# Designing a minibinder for a glycerol-3-phosphate responsive antiterminator

A tryptophan in a loop is the landmark of this site on the glycerol-3-phosphate responsive antiterminator, an mRNA-binding protein from Thermotogota. The binder is a 69-residue minibinder with three helices. All structures and binding outcomes here are computed predictions, not laboratory measurements.

Target sequence: MLKGIIAALWNRKERPESVVPETVFFLNGGLFEIQERIDRFKAAGKKVFVDIDFVSGLSGDEDSVLYLKKSGVDGIITAKLRIFKQAVNAGMHQSLLRFFVLDSRAVEKGIQTIVSNGVRNIEILPGIVAAKVAPKIRVHAPETTIVAAGLIDSVEEIEMLKNHVDGVSTSSTALWTYRW

Starting binder: QKISSDAKVIKKVFEKAIDRLEKISEKDEISKIILKVLRRYKKQFSKNPDDGKAYELSFIASAFLDSLD

Predicted complex (target, then binder):
């Protein structure tokens, strides 16, 4: 379930027993270790999401989606709408579409994309703008799960976000114990 | 997409992202928030490069540059 604190894992060497959150995002990695890494975290009871855009050796095409589906991940993360749709169509319904929010125009376009394609799960970067963006999305897509991610490093930032978003993805291990 | 852990590359990518945001959104409330965050992290990273955060910072700065193109 995409709610609360999510562990953003950038250091390919994390061990499941050192990761407090029940949900993890693999944001770096390669083909040679990804299956064994997924197996370890799944065996530890974690929900695993893989950023398909940043796995060394994957081109982010349909074969990459099918590979990750077979690998047992709970979903993928991607900035690419076509790849997101392929992941959902393959049965990975908790997959997230990533939005890089630069300005108000990007918010408007993002809302159109969410509504037109029935997008159920999104990741907003940088995380701090999600406090302002999420209310606008809620008006048009109240059922869409919103995860704030990127450069979230303090309890103050989580406090600003938690009433607006469903989850916060953070690489800051001190924040992994934050009680949502 | 290629993610760098080189501190000089990361700083340069942040500088480019900041420069482009300054040019396109002086009056945009959301862009102003983003600029403030990017400037803070550029300053913090320049003073104390954190190898544990290098990939995240490289990813974020590069993603904003790609989105501006």
């Amino acid at each position: 379930m995409l709610k609360g604190i999510i562990a953003a894992l950038w250091n390919r060497k994390e061990r499941p027993e050192s990761v407090v959150p029940e949900t993890v995002f693999f944001l770096n990695g390669g083909l040679f270790e990804i299956q064994e890494r997924i197996d370890r975290f799944k065996a530890a009871g974690k929900k695993v999401f893989v950023d398909i855009d940043f796995v060394s050796g994957l081109s982010g095409d349909e074969d990459s989606v099918l590979y990750l589906k077979k690998s047992g991940v709970d979903g993928i993360i991607t900035a690419k709408l076509r790849i997101f749709k392929q992941a959902v169509n393959a049965g990975m319904h908790q997959s997230l579409l990533r939005f890089f929010v630069l300005d108000s125009r990007a918010v408007e376009k993002g809302i159109q994309t969410i509504v037109s394609n029935g997008v159920r799960n999104i990741e907003i970067l940088p995380g701090i703008v999600a406090a302002k963006v999420a209310p606008k999305i809620r008006v048009h897509a109240p059922e869409t799960t919103i995860v704030a991610a990127g450069l979230i490093d303090s309890v103050e930032e989580i406090e600003m976000l938690k009433n607006h978003v469903d989850g916060v993805s953070t690489s800051s291990t001190a924040l992994w114990t934050y009680r949502w | 997409q290629k993610i760098s852990s080189d501190a000089k590359v990361i700083k340069k990518v942040f500088e480019k992202a900041i420069d482009r945001l300054e040019k396109i959104s002086e009056k945009d409330e959301i862009s102003k928030i983003i600029l403030k965050v990017l400037r803070r992290y550029k300053k913090q990273f320049s003073k104390n490069p954190d190898d544990g955060k290098a990939y995240e910072l490289s990813f974020i700065a590069s993603a904003f540059l790609d989105s501006l193109d």

Each candidate mutates the best design so far, initially the starting binder. Mutated residues belong to the binder, and their contact partners to the target.

## Candidate 1

Problem: I24 grazes target D103, I34 lies against L102, P126 and V129, Y55 meets W10, and E56 hydrogen-bonds to S171 and the L151 backbone. Do I24V, I34Y, Y55N and E56V improve predicted binding?

Solution: No, they make it far worse. Y34 trades V129 for V101, N55 leaves W10, and V56 cannot make glutamate's hydrogen bonds. Any of these may contribute.

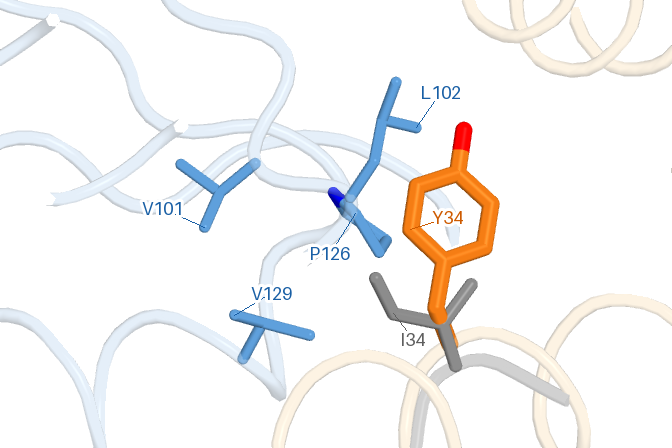
I34Y beside V101, L102, P126 and V129, with the old side chain gray, the new one orange and target residues blue. In every panel, a dashed line is a polar contact in that particular model; only those that persist from model to model count as bonds in the text.

## Candidate 2

Problem: I30 contacts target D103, V129 and K132, E56 bonds to L151 and S171, and F64 covers L102 and P126. Which is predicted to bind more tightly, the I30F, E56I, F64Y variant or the best design so far?

Solution: The best design so far, by a wide margin. F30 reaches more surface, but Y64 loses P126 and I56 only brushes the target. Extra nonpolar contact apparently cannot compensate.

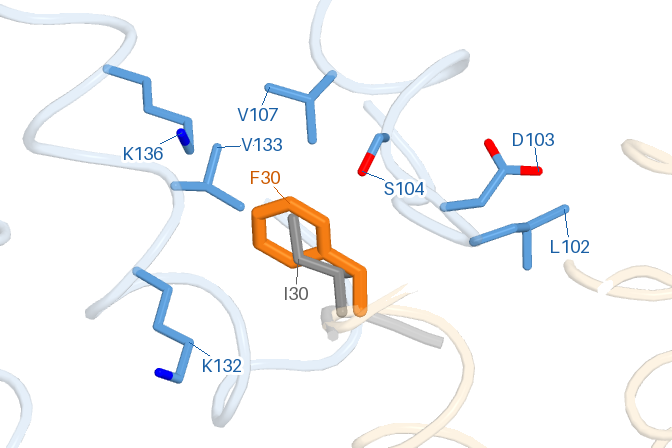
I30F near target D103, S104, V107, K132 and V133.

## Candidate 3

Problem: E29 forms a salt bridge with target K132, and E56 bonds to L151 and S171. Do E29Y and E56Q affect predicted binding at all?

Solution: Yes, they weaken it. Y29 loses the bridge, while Q56 keeps only the S171 bond. A backbone NH may prefer a charged carboxylate to a neutral amide.

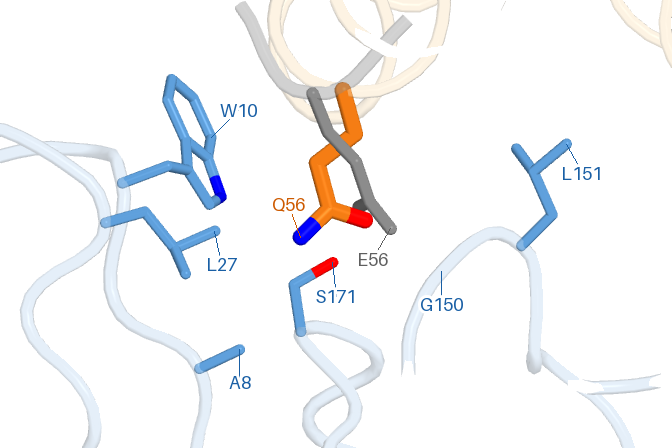
E56Q near target W10, L151 and S171.

## Candidate 4

Problem: Loop residue D28 hydrogen-bonds to target S104, R40 pairs with E157, and K53 with D153. Predicted gain, loss or no change from D28L, R40K and K53H?

Solution: A large loss. No reliable bound arrangement emerges, so contacts cannot explain it. Leucine's inability to hydrogen-bond and histidine's usual lack of charge are possible causes.

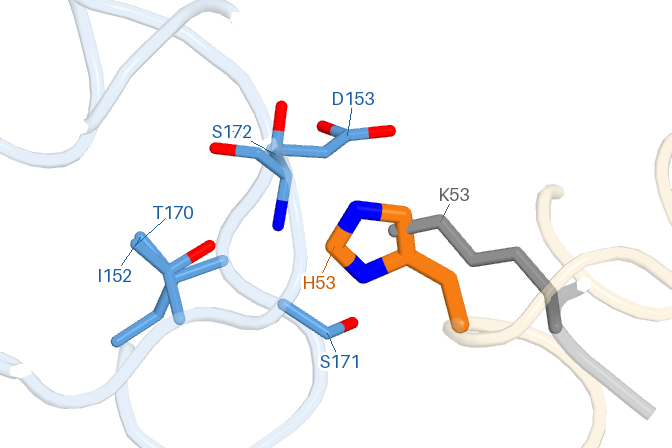
K53H near target D153 and S171.

## Candidate 5

Problem: I30 touches target V129 and K132, Y41 and E56 bond to the L151 backbone, and F59 sits among W10, F54, R98, F100 and L125. Do I30M, Y41W, E56V and F59L make a better predicted binder?

Solution: No, a much worse one. The binder repositions, M30 leaves V129 and K132, and L59 retains only F54. Losing the bonds to L151 may unseat it.

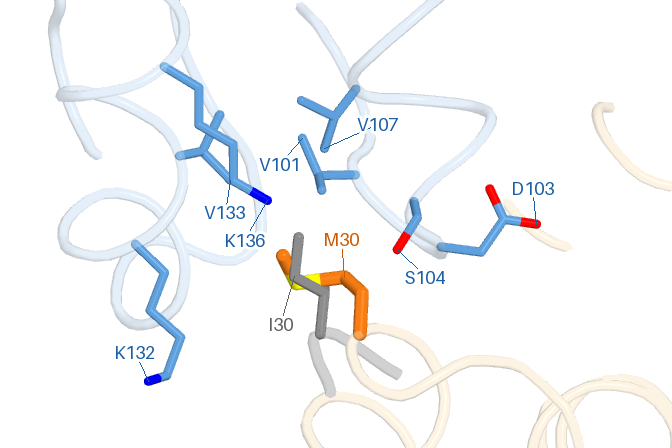
I30M near target V101, D103 and K132.

## Candidate 6

Problem: I34 touches target V129, E56 bonds to L151 and S171, and F59 lies between W10 and L125. Which should bind more tightly, the I34Y, E56F, F59W variant or the best design so far?

Solution: The best design so far, by far. Y34 loses V129, F56 finds no lasting partner, and W59 keeps only F54 and F100. The larger rings probably fit poorly.

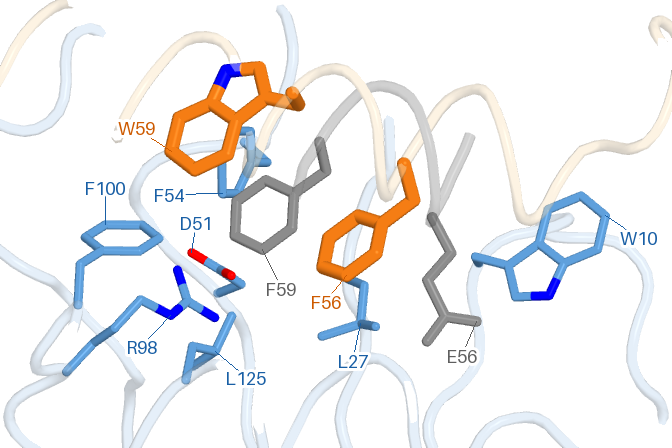
F59W and E56F near target W10, F54 and F100.

## Candidate 7

Problem: E29 pairs with target K132, S31 bonds to the L102 backbone, G52 has no stable partner, and Y55 rests against W10. Do E29D, S31T, G52N and Y55F change predicted binding?

Solution: Yes, they strengthen it, and all are carried forward. T31 and F55 preserve the old contacts, though D29 loses the bridge. N52 adds hydrogen bonds to the W10 and N11 backbone, a plausible source of the gain.

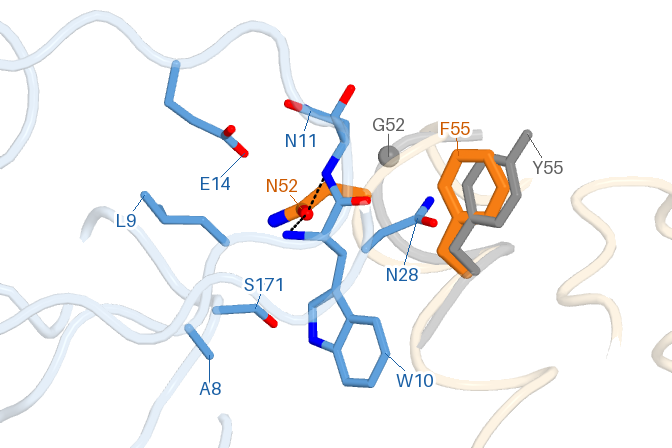
G52N and Y55F near target W10 and N11.

## Candidate 8

Problem: D29 skims target K132, R40 pairs with E157, and N52 bonds to the W10 loop. Predicted gain, loss or no change from D29Y, R40L and N52W?

Solution: A large loss. Y29 meets K132 and W52 meets S171, but the loop bonds vanish and L40 disengages. Removing a positive charge opposite E157 is probably costly.

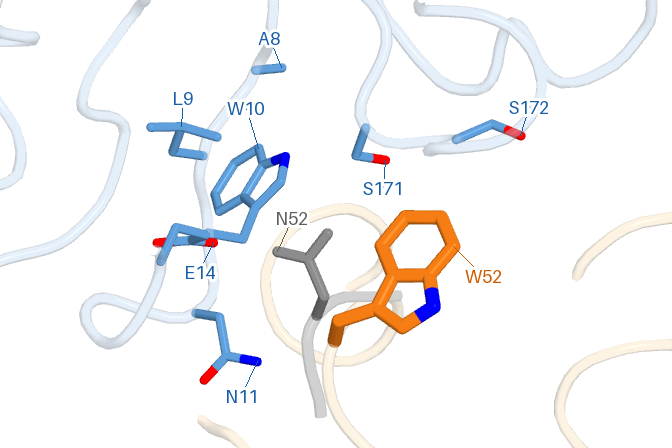
N52W near target W10, N11 and S171.

## Candidate 9

Problem: I3 touches target F54, N52 bonds to the W10 loop, and F59 contacts W10, F54, R98 and L125. Do I3V, N52D and F59N improve predicted binding?

Solution: No, they worsen it. V3 and D52 disengage, and binder K53 loses its bridge to target D153. N59 reaches only W10 and F54, and its polar amide probably suits this oily patch poorly.

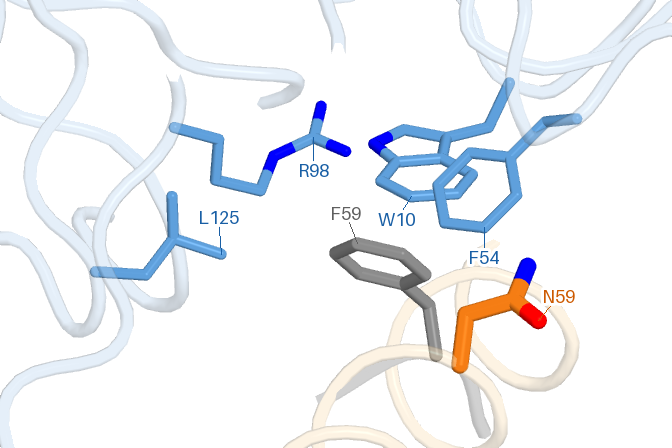
F59N near target W10, F54, R98 and L125.

## Candidate 10

Problem: Y41 hydrogen-bonds to target D153, N52 bonds to the W10 loop, and L68 touches L102. Which is predicted to bind more tightly, the Y41W, N52T, L68F variant or the best design so far?

Solution: Neither; they look equivalent, so nothing is adopted. W41 lies against L151 and D153, F68 keeps L102, and T52 disengages. The lost hydrogen bonds are either dispensable or offset by the larger rings.

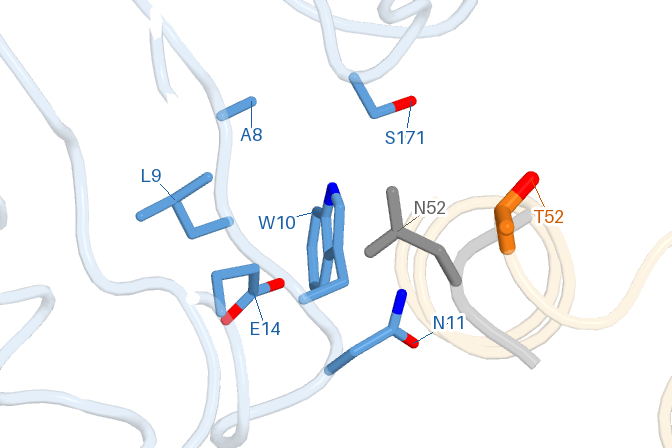
N52T near target W10 and N11.

## Candidate 11

Problem: I10 and F14, in helix 1, have no stable target partners, while Y41 contacts L151 and D153. Do I10V, F14T and Y41K affect predicted binding?

Solution: Yes, they strengthen it greatly, and all are carried forward. K41 forms salt bridges with D153 and E157 and bonds to the L151 backbone. Charge pairing is the likeliest cause, although V10 and T14, still without partners, could act indirectly.

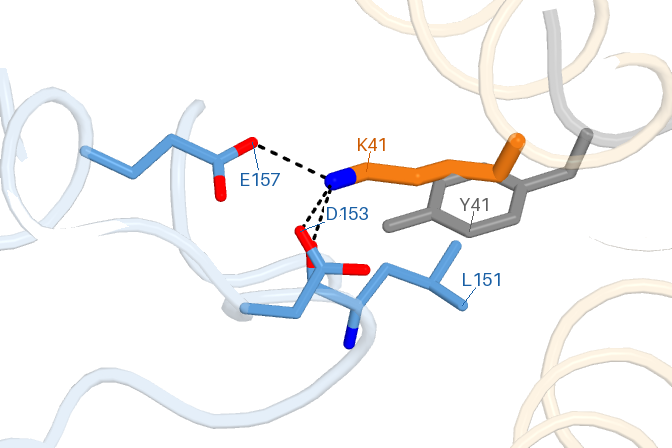
Y41K near target L151, D153 and E157.

## Candidate 12

Problem: Q44 grazes target D153, N52 now touches S171, E56 bonds to L151 and S171, and F59 occupies the patch around F54. Predicted gain, loss or no change from Q44N, N52M, E56P and F59T?

Solution: A large loss. N44, M52 and T59 lack lasting contacts, and P56 merely rests against S171. Proline has no backbone NH and may also distort helix 3.

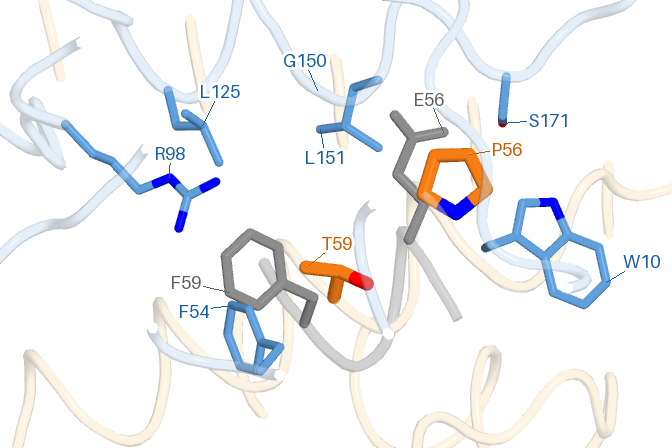
E56P and F59T near target W10, F54, L151 and S171.

## Candidate 13

Problem: I3 touches target W10 and N28, E56 bonds to L151 and S171, I60 covers L125 and L151, and L68 meets L102. Do I3N, E56D, I60P and L68F make a better predicted binder?

Solution: No, a far worse one. The binder settles differently, with N3 bonding to L27 and D56 to L151, I152 and S171. F68 keeps L102, but P60 leaves L151. A helix-breaking proline may outweigh the new bonds.

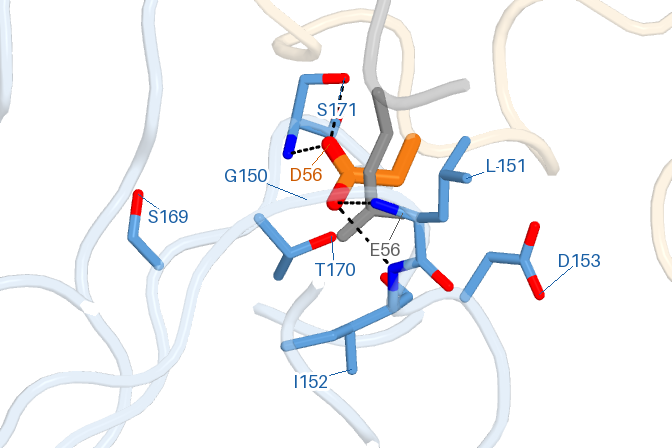
E56D near target L151, I152 and S171, with the old binder overlaid on the new pose.

## Candidate 14

Problem: T31 bonds to the target's L102 backbone, R40 pairs with E157, and F55 lies against W10. Which should bind more tightly, the T31N, R40K, F55E variant or the best design so far?

Solution: The best design so far. N31 keeps its bond, but the shorter K40 misses E157. E55 still touches W10, though a carboxylate is probably a poorer partner for its ring.

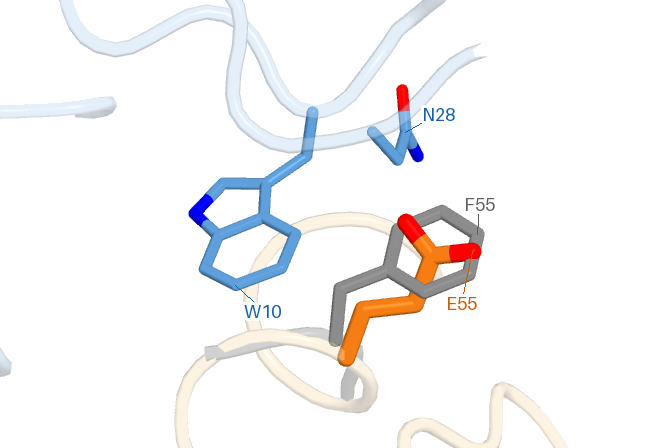
F55E near target W10 and N28.

## Candidate 15

Problem: T31 bonds to target L102, E56 bonds to L151 and S171, and A63 touches F100. Do T31V, E56I and A63I change predicted binding?

Solution: Yes, they weaken it. I63 additionally reaches F54, while V31 touches D103 and I56 touches L151 and S171. Neither of these last side chains can hydrogen-bond, which likely explains the decline.

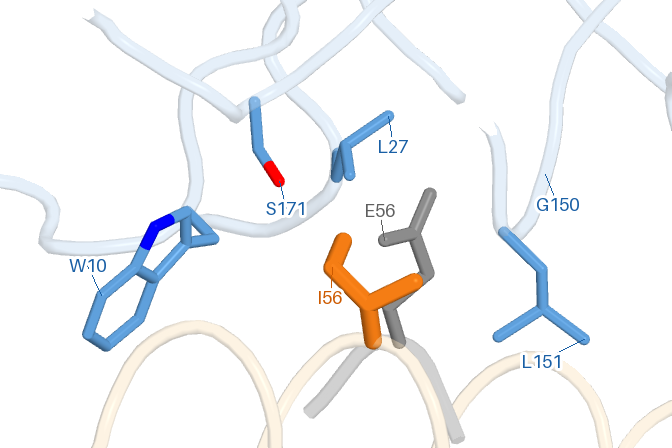
E56I near target W10, L151 and S171.

## Candidate 16

Problem: D28 bonds to target S104 but lies near the like-charged D103, and I30 contacts D103, V129 and K132. Predicted gain, loss or no change from D28N and I30L?

Solution: A loss. N28 removes the repulsion but loses the bond to the S104 backbone, and L30 exchanges V129 for V133. That bond or isoleucine's shape may matter more than the repulsion.

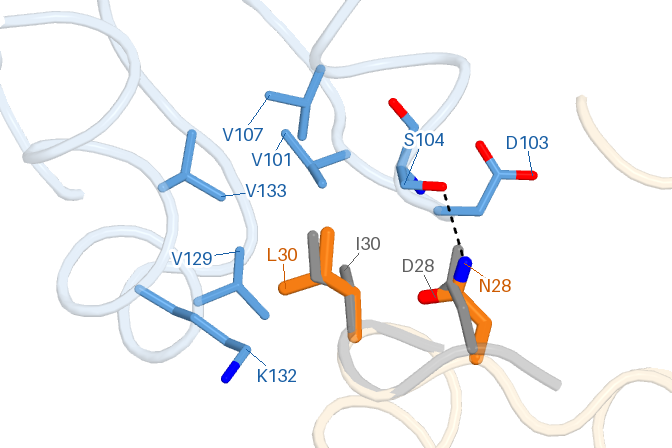
I30L and D28N near target D103, S104, V129 and V133.

## Candidate 17

Problem: F59 contacts target W10, F54, R98, F100 and L125, while S67 now lacks a stable partner. Do F59L and S67M improve predicted binding?

Solution: Yes, and both are kept. L59 retains W10, F54 and F100, and M67 spans F100 and L102. Methionine's flexible, nonpolar chain may supply the gain. F59L also appears in candidate 5, so its own effect remains uncertain.

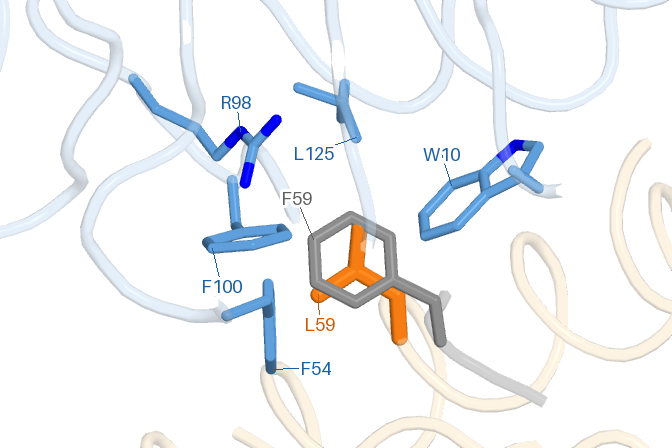
F59L near target W10, F54 and F100.

## What the target wants

Candidate 17 is the overall best and is predicted to bind far better than the start.

Final binder: QKISSDAKVVKKVTEKAIDRLEKISEKDDITKIILKVLRRKKKQFSKNPDDNKAFELSLIASAFLDMLD

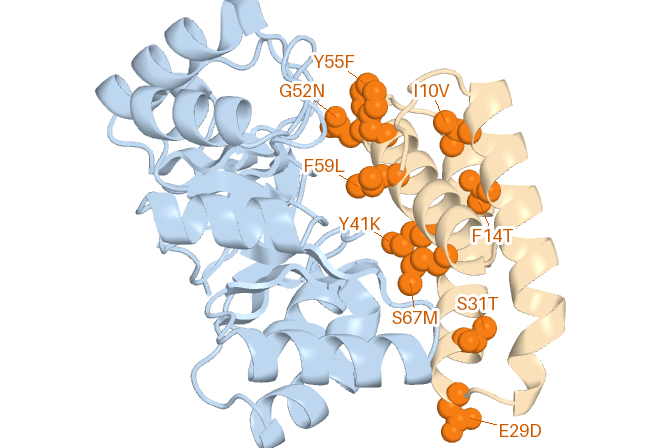
The final complex, with the target pale blue, the binder pale orange and side chains that differ from the start as orange spheres.

The predictions favor a nonpolar center: binder I34, L59, I60, F64 and M67 cover the target surface formed by F54, F100, L102, L125 and P126. Binder F55 meets target W10, and I30 lies against D103 and K132.

Around this center they favor specific polar partners. Binder E56 bonds to target S171 and the L151 backbone, D28 to S104, and T31 to the L102 backbone. Positive side chains at binder R40, K41 and K53 complement the target's acidic D153 and E157.

The predictions disfavor prolines in helix 3, tyrosine at 34, small polar residues at 59, and replacing D28, I30, R40 or especially E56, whose every substitution appears in a weaker design. Because mutations always come in groups, each of these preferences is an inference.